The target was the Novel toxin 15 domain-containing protein from Gammaproteobacteria.

Target sequence: MPETKVKPFDPYQNKNFQKLSEADKKVYLKEYNRQLQRQQDAINDMSAEEFKLARDKYMELKRNPTADKMQDSYRADFKKGISGSIEKKLTKQNKILPPDQKLSVKEIKAAANKRADEIADNLAALHEPDMVAGGWHDPMPSGMGQSNINSAIGGSWKGSRLSGMDKAADAAIASGQGSAKMNVKLEVARGPG

Starting binder sequence: MSKFTVTILIQQAMDAENDEEDGDKLEDLLDEALDLWEEKGSSDPEKVKKLFAEAEEFFEENK

Folding the sequences together gives this model.
Amino acid sequence: MPETKVKPFDPYQNKNFQKLSEADKKVYLKEYNRQLQRQQDAINDMSAEEFKLARDKYMELKRNPTADKMQDSYRADFKKGISGSIEKKLTKQNKILPPDQKLSVKEIKAAANKRADEIADNLAALHEPDMVAGGWHDPMPSGMGQSNINSAIGGSWKGSRLSGMDKAADAAIASGQGSAKMNVKLEVARGPG
Amino acid sequence: MSKFTVTILIQQAMDAENDEEDGDKLEDLLDEALDLWEEKGSSDPEKVKKLFAEAEEFFEENK
């Protein structure tokens, strides 16, 4: 399919971005682009017909009703992994503590779980692409990402970005090329800063 | 404030640990990121900057 250039995404007006140090702003923009490129790749792995069906379903039903349970499960598995890593680390540290400072196994597990929860509070289970943008039929999350960035991208899907991709899919279907892969380009805007 | 960046490093290291080929390097990166999280990430922004640069080199995700 011919390339569909989507209106560039603009993180610079986001309040969470504006509060960051200059160093953290650079990191934010890199992570924003990482999440956006994963959505681009996921859309471009869909045929025009698949994309159109998913878009139509979202317009009819909005969020896929199985998504919350799948996100909860994905998040729980991720937290279990972090907690396991922290528990391993705390167990090693505990071995060299004086006897009067040693933690029980139960205390180590509780500390690991608490820290895993605190870390995971900053992360979201990602749909790639977002359900509004072609992900309706795949409610299984495909990764974790910084939650403020996930929300900023999700809130940035708007009429011209969506309608441009819809028109490209409709044109491909009308010309007998509905099985061709989407070819969208999602970019982060280069300004204003 | 480096807490934001440390969260991203932890997420990237955890996602990459499913690839056993570089498990030792990934475990070291995760261990260092978890240490920085306990220091509240903001206590030494140069350590966070250095670790982020090391993680970027290690992760070939780009285009």

Every structure and effect described here came from a computed prediction, not a measurement.

## Step 1: M14L

M14L, in the binder's first helix, was predicted to be harmful. Methionine had rested against target F78, G81 and I82. The leucine variant could not be placed reliably, so its contacts offered no explanation, though a shorter, branched side chain may fit that surface less well.

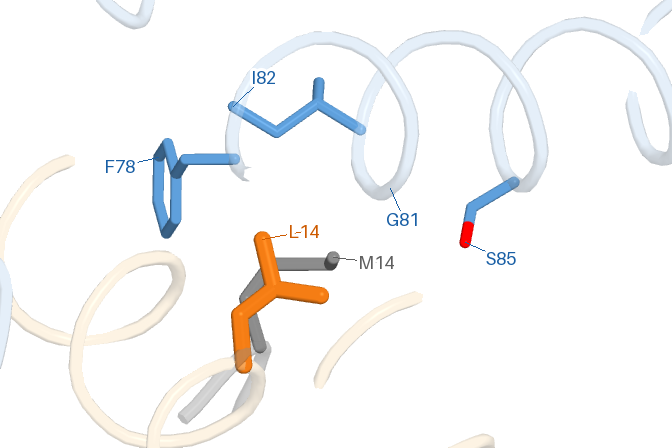
M14L near target F78, G81, I82 and S85, with the old side chain gray, the new one orange and target residues blue. Each close-up shows one of several predicted models, with close polar atoms joined by dashes; only those that persist from model to model count as bonds in the text.

## Step 2: F52Y

With F52Y, in the third helix, predicted affinity was far higher. Phenylalanine had touched target V27 and K30, while tyrosine kept only V27. The added hydroxyl showed no hydrogen bond to the target, so the contacts left the gain unexplained. This design became the parent, the basis for further changes.

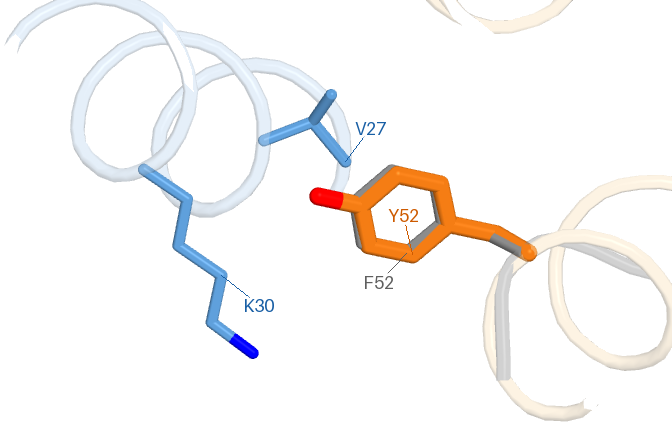
F52Y beside target V27 and K30.

## Step 3: Q12R/D15E/W37F

Q12R/D15E/W37F ranked higher and was carried forward. In the first helix, Q12 had only grazed target E31, whereas arginine lay against target R34 despite their like charges. The longer E15 kept aspartate's hydrogen bond to the target M144 backbone, added one to Y74 and reached F78. In the second helix, F37 met target E118 and I119 as tryptophan had. No single change could be credited.

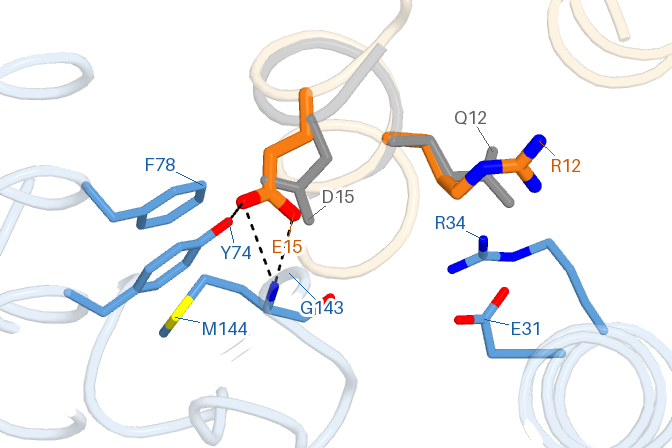
D15E and Q12R with target E31, R34, Y74, F78, G143 and M144.

## Step 4: L34F

L34F, in the second helix, was predicted to be helpful and joined the parent. Leucine had contacted target I86 and K89; the larger ring kept both and reached I82, S85 and I119, probably filling this largely hydrophobic patch more completely. Elsewhere, binder R12 gained a salt bridge to target E31, while binder E15 lost its hydrogen bond to Y74.

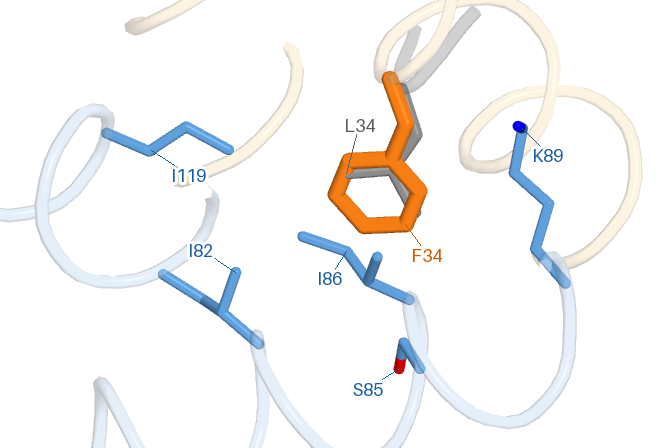
L34F among target I82, S85, I86, K89 and I119.

## Step 5: S2G/M14E/E20P

Predicted affinity was lower with S2G/M14E/E20P, and the parent stayed. Binder position 2 only brushed target D24, and position 20 had no lasting contact before or after. E14 kept methionine's neighbors and added a hydrogen bond to target S85, but put a charge against nonpolar F78 and I82. That could have been costly, as could a proline in the second helix.

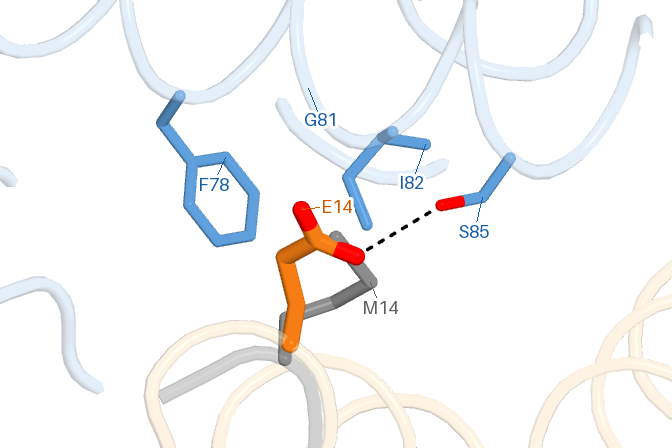
M14E near target F78, G81, I82 and S85.

## Step 6: Q11I

Q11I, in the first helix, ranked lower and was dropped. Glutamine had lain against target F78, L123 and M144, hydrogen bonding to the M144 backbone. Isoleucine still touched L123 and M144 and added G145, but lost F78 and the hydrogen bond. A nonpolar side chain cannot satisfy a backbone polar group, which may explain the loss.

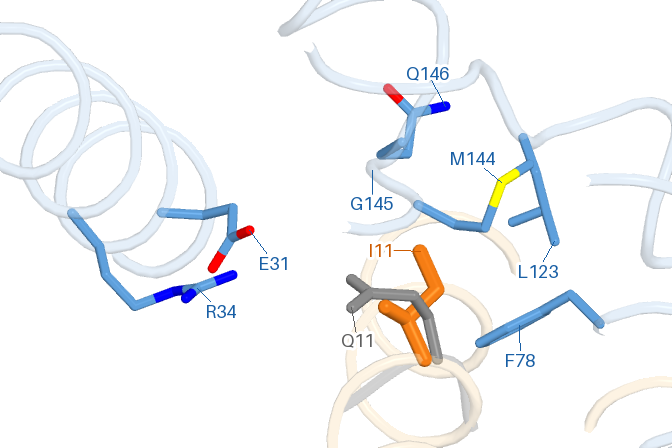
Q11I with target F78, L123, M144, G145 and Q146.

## Step 7: S2G

On its own, S2G was predicted to be harmless, and the parent was kept. Serine had scarcely reached target D24; glycine formed a backbone hydrogen bond to it without evident benefit. This pointed to M14E or E20P as the likelier trouble in step 5.

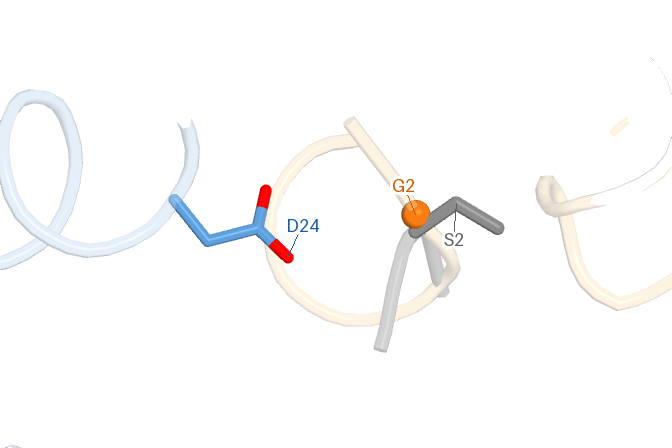
S2G beside target D24.

## Step 8: S2G/L9I/E17K

S2G/L9I/E17K ranked level with the parent and was not adopted. G2 again bonded to target D24, and position 9 stayed clear of the target. In the binder's loop, K17 made a hydrogen bond to target S85 where glutamate had had no regular partner. Binder R12 lost its salt bridge, so gains and losses may have cancelled, or each mattered little.

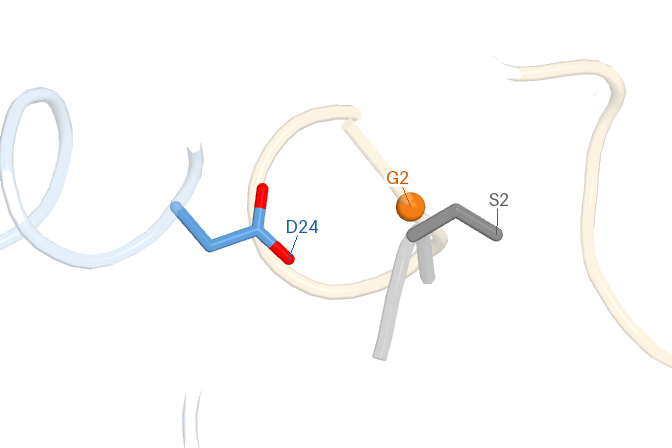
The S2G change of this combination, next to target D24.

## Step 9: K63Q

K63Q left predicted affinity essentially unchanged and was not kept. Neither side chain at the binder's C-terminus engaged the target consistently, which probably explains why the charge was dispensable.

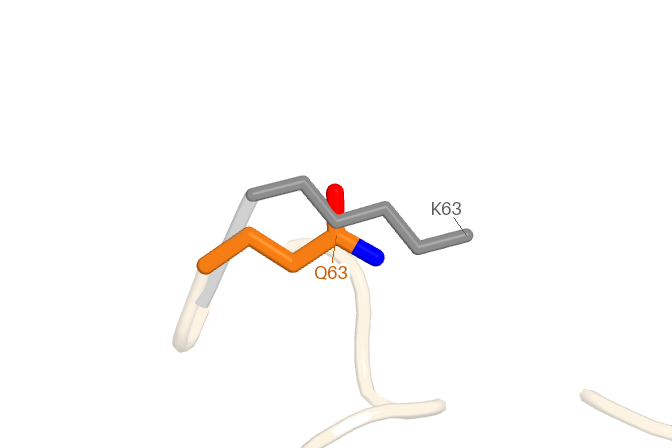
K63Q, with no target residue close enough to draw.

## Step 10: R12Q/F37Y/Y52F

R12Q/F37Y/Y52F ranked far lower and was discarded. Q12 gave up the salt bridge to target E31 and the close contact with R34. Y37 kept its neighbors, target E118 and I119, and added a hydrogen bond to the E118 backbone. F52 touched target V27 just as tyrosine had. Undoing the large gain of step 2 was a plausible cause, but the shares could not be separated.

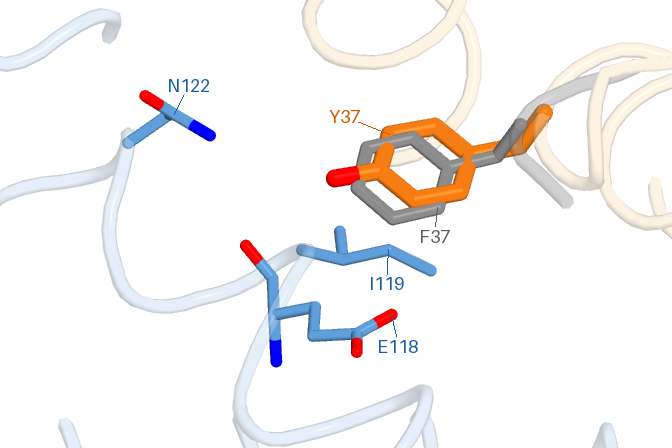
F37Y near target E118, I119 and N122.

## Step 11: D31E

D31E, in the binder's second helix, was predicted to be harmless but was not adopted. Like the parent's aspartate, glutamate leaned on target K89 and formed a salt bridge with K92. Flexible lysines can presumably accommodate either length.

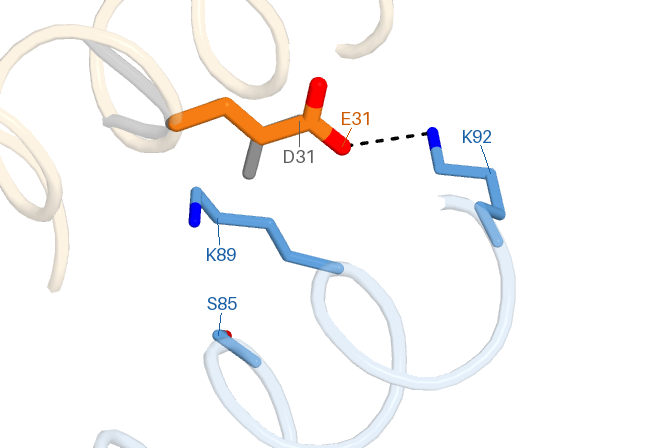
D31E facing target S85, K89 and K92.

## Step 12: D31G

D31G also ranked about the same, leaving the parent in place. Glycine lost the salt bridge to target K92 and most of the contact with K89. That ion pair evidently contributed little, perhaps because binder E27 and D35 already paired with the target's lysines here.

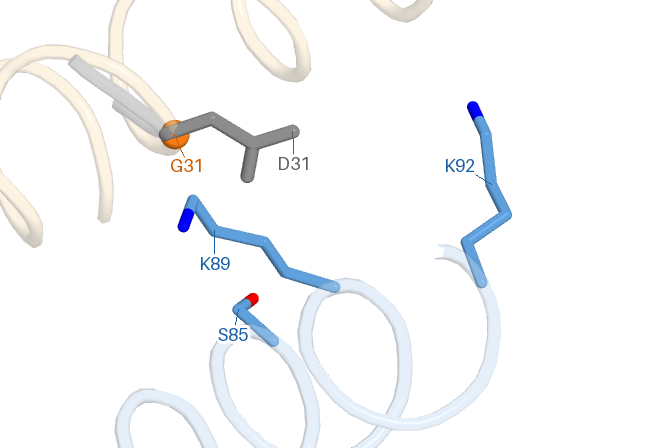
D31G facing target S85, K89 and K92.

## Step 13: E56Q

Predicted affinity hardly moved with E56Q, in the third helix, and the parent stood. A salt bridge to target K30 became a hydrogen bond, suggesting that this lysine did not need a charged partner.

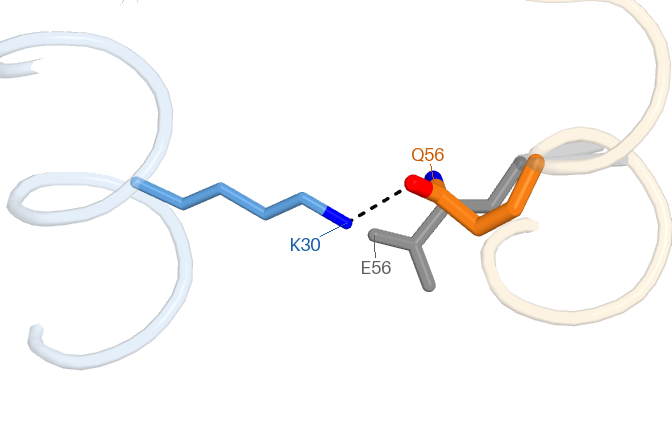
E56Q beside target K30.

## Step 14: I10L/E38V/E61F

I10L/E38V/E61F was predicted to be very harmful and was dropped. L10 touched target I119 as isoleucine had, and position 61 only skimmed target R34 in either form. V38, in the second helix, stayed against target R115 but lost its salt bridge, along with a like-charge approach to E118. Binder R12 lost its salt bridge too. The broken R115 pairing and valine's weak helix preference were reasonable suspects, but E38V was not tested alone.

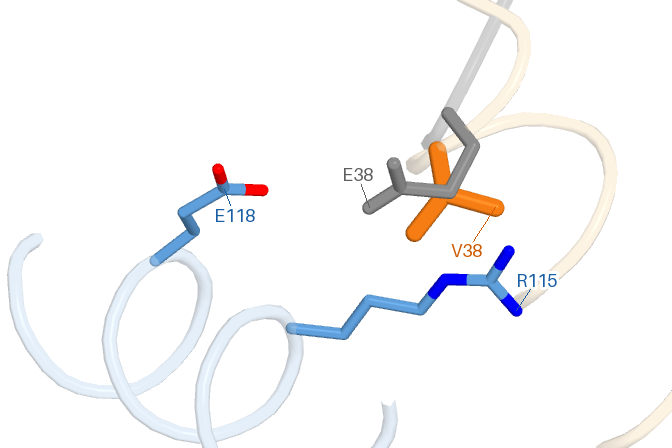
E38V near target R115 and E118.

## Step 15: R12Q

R12Q alone ranked lower, so arginine stayed. Glutamine made only glancing contact with target E31 and R34, whereas arginine had paired with the first and lain along the second. Arginine's reach and charge seemed to outweigh any repulsion from R34. The drop was smaller than in step 10, implicating F37Y or Y52F there as well.

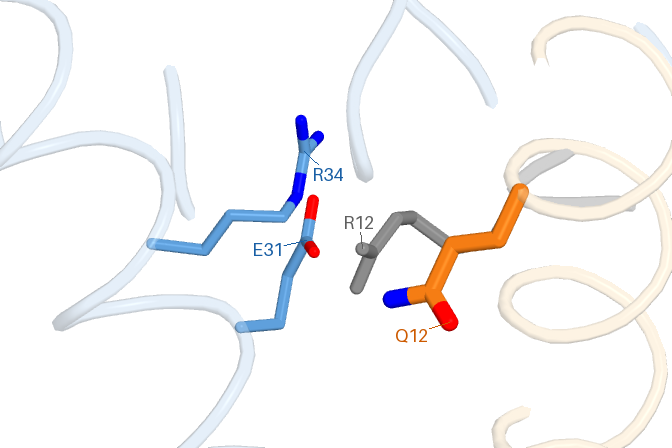
R12Q with target E31 and R34.

## Step 16: Q11N

Q11N was predicted to be harmless, and the parent was retained. The shorter amide lost target F78 but kept L123, M144 and the hydrogen bond to the M144 backbone. Since isoleucine had lost both F78 and that bond, the bond looked like the important feature. Binder R12's salt bridge also vanished without penalty, as in step 8, so that pairing alone may not explain arginine's value.

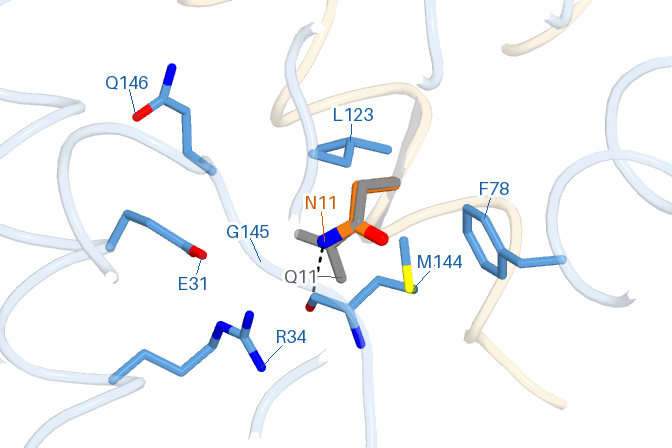
Q11N with target F78, L123, M144, G145 and Q146.

## What this target wants

The best design came from step 4. It carried Q12R/D15E/L34F/W37F/F52Y, ranked far higher than the start and had a confidently predicted interface.

Final binder sequence: MSKFTVTILIQRAMEAENDEEDGDKLEDLLDEAFDLFEEKGSSDPEKVKKLYAEAEEFFEENK

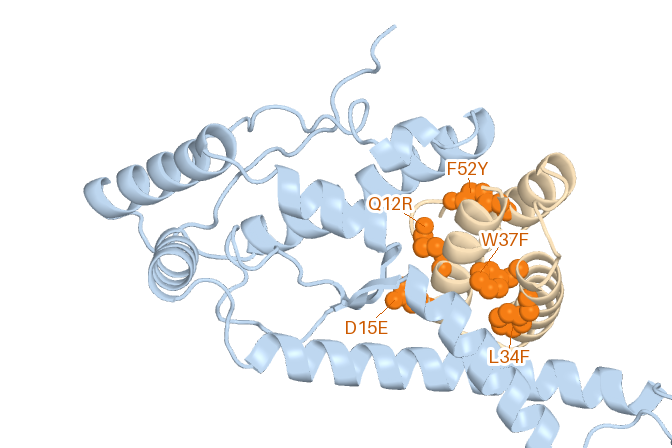
The final complex, with the target pale blue, the binder pale orange and the side chains that differ from the start as orange spheres.

The predictions favored tyrosine at binder position 52 beside target V27, for reasons the contacts did not reveal, and phenylalanine at 34 against target I82, I86 and I119. In the first helix, they favored an amide at 11 that bonds to the target M144 backbone, arginine at 12 beside target E31 and R34, and methionine at 14 over target F78 and I82.

Binder F4, T5, T7, I8, I10, E15, F37 and E38 also lined the modelled interface, but none was tested alone. Binder positions 2, 31, 56 and 63 tolerated the changes tried, and the negative charges at 31 and 56 were individually dispensable.

The predictions argued against isoleucine at 11, glutamine at 12 and leucine at 14. More tentatively, since these changes came in groups, they discouraged a charge at 14, proline at 20 and removing the acid at 38 opposite target R115.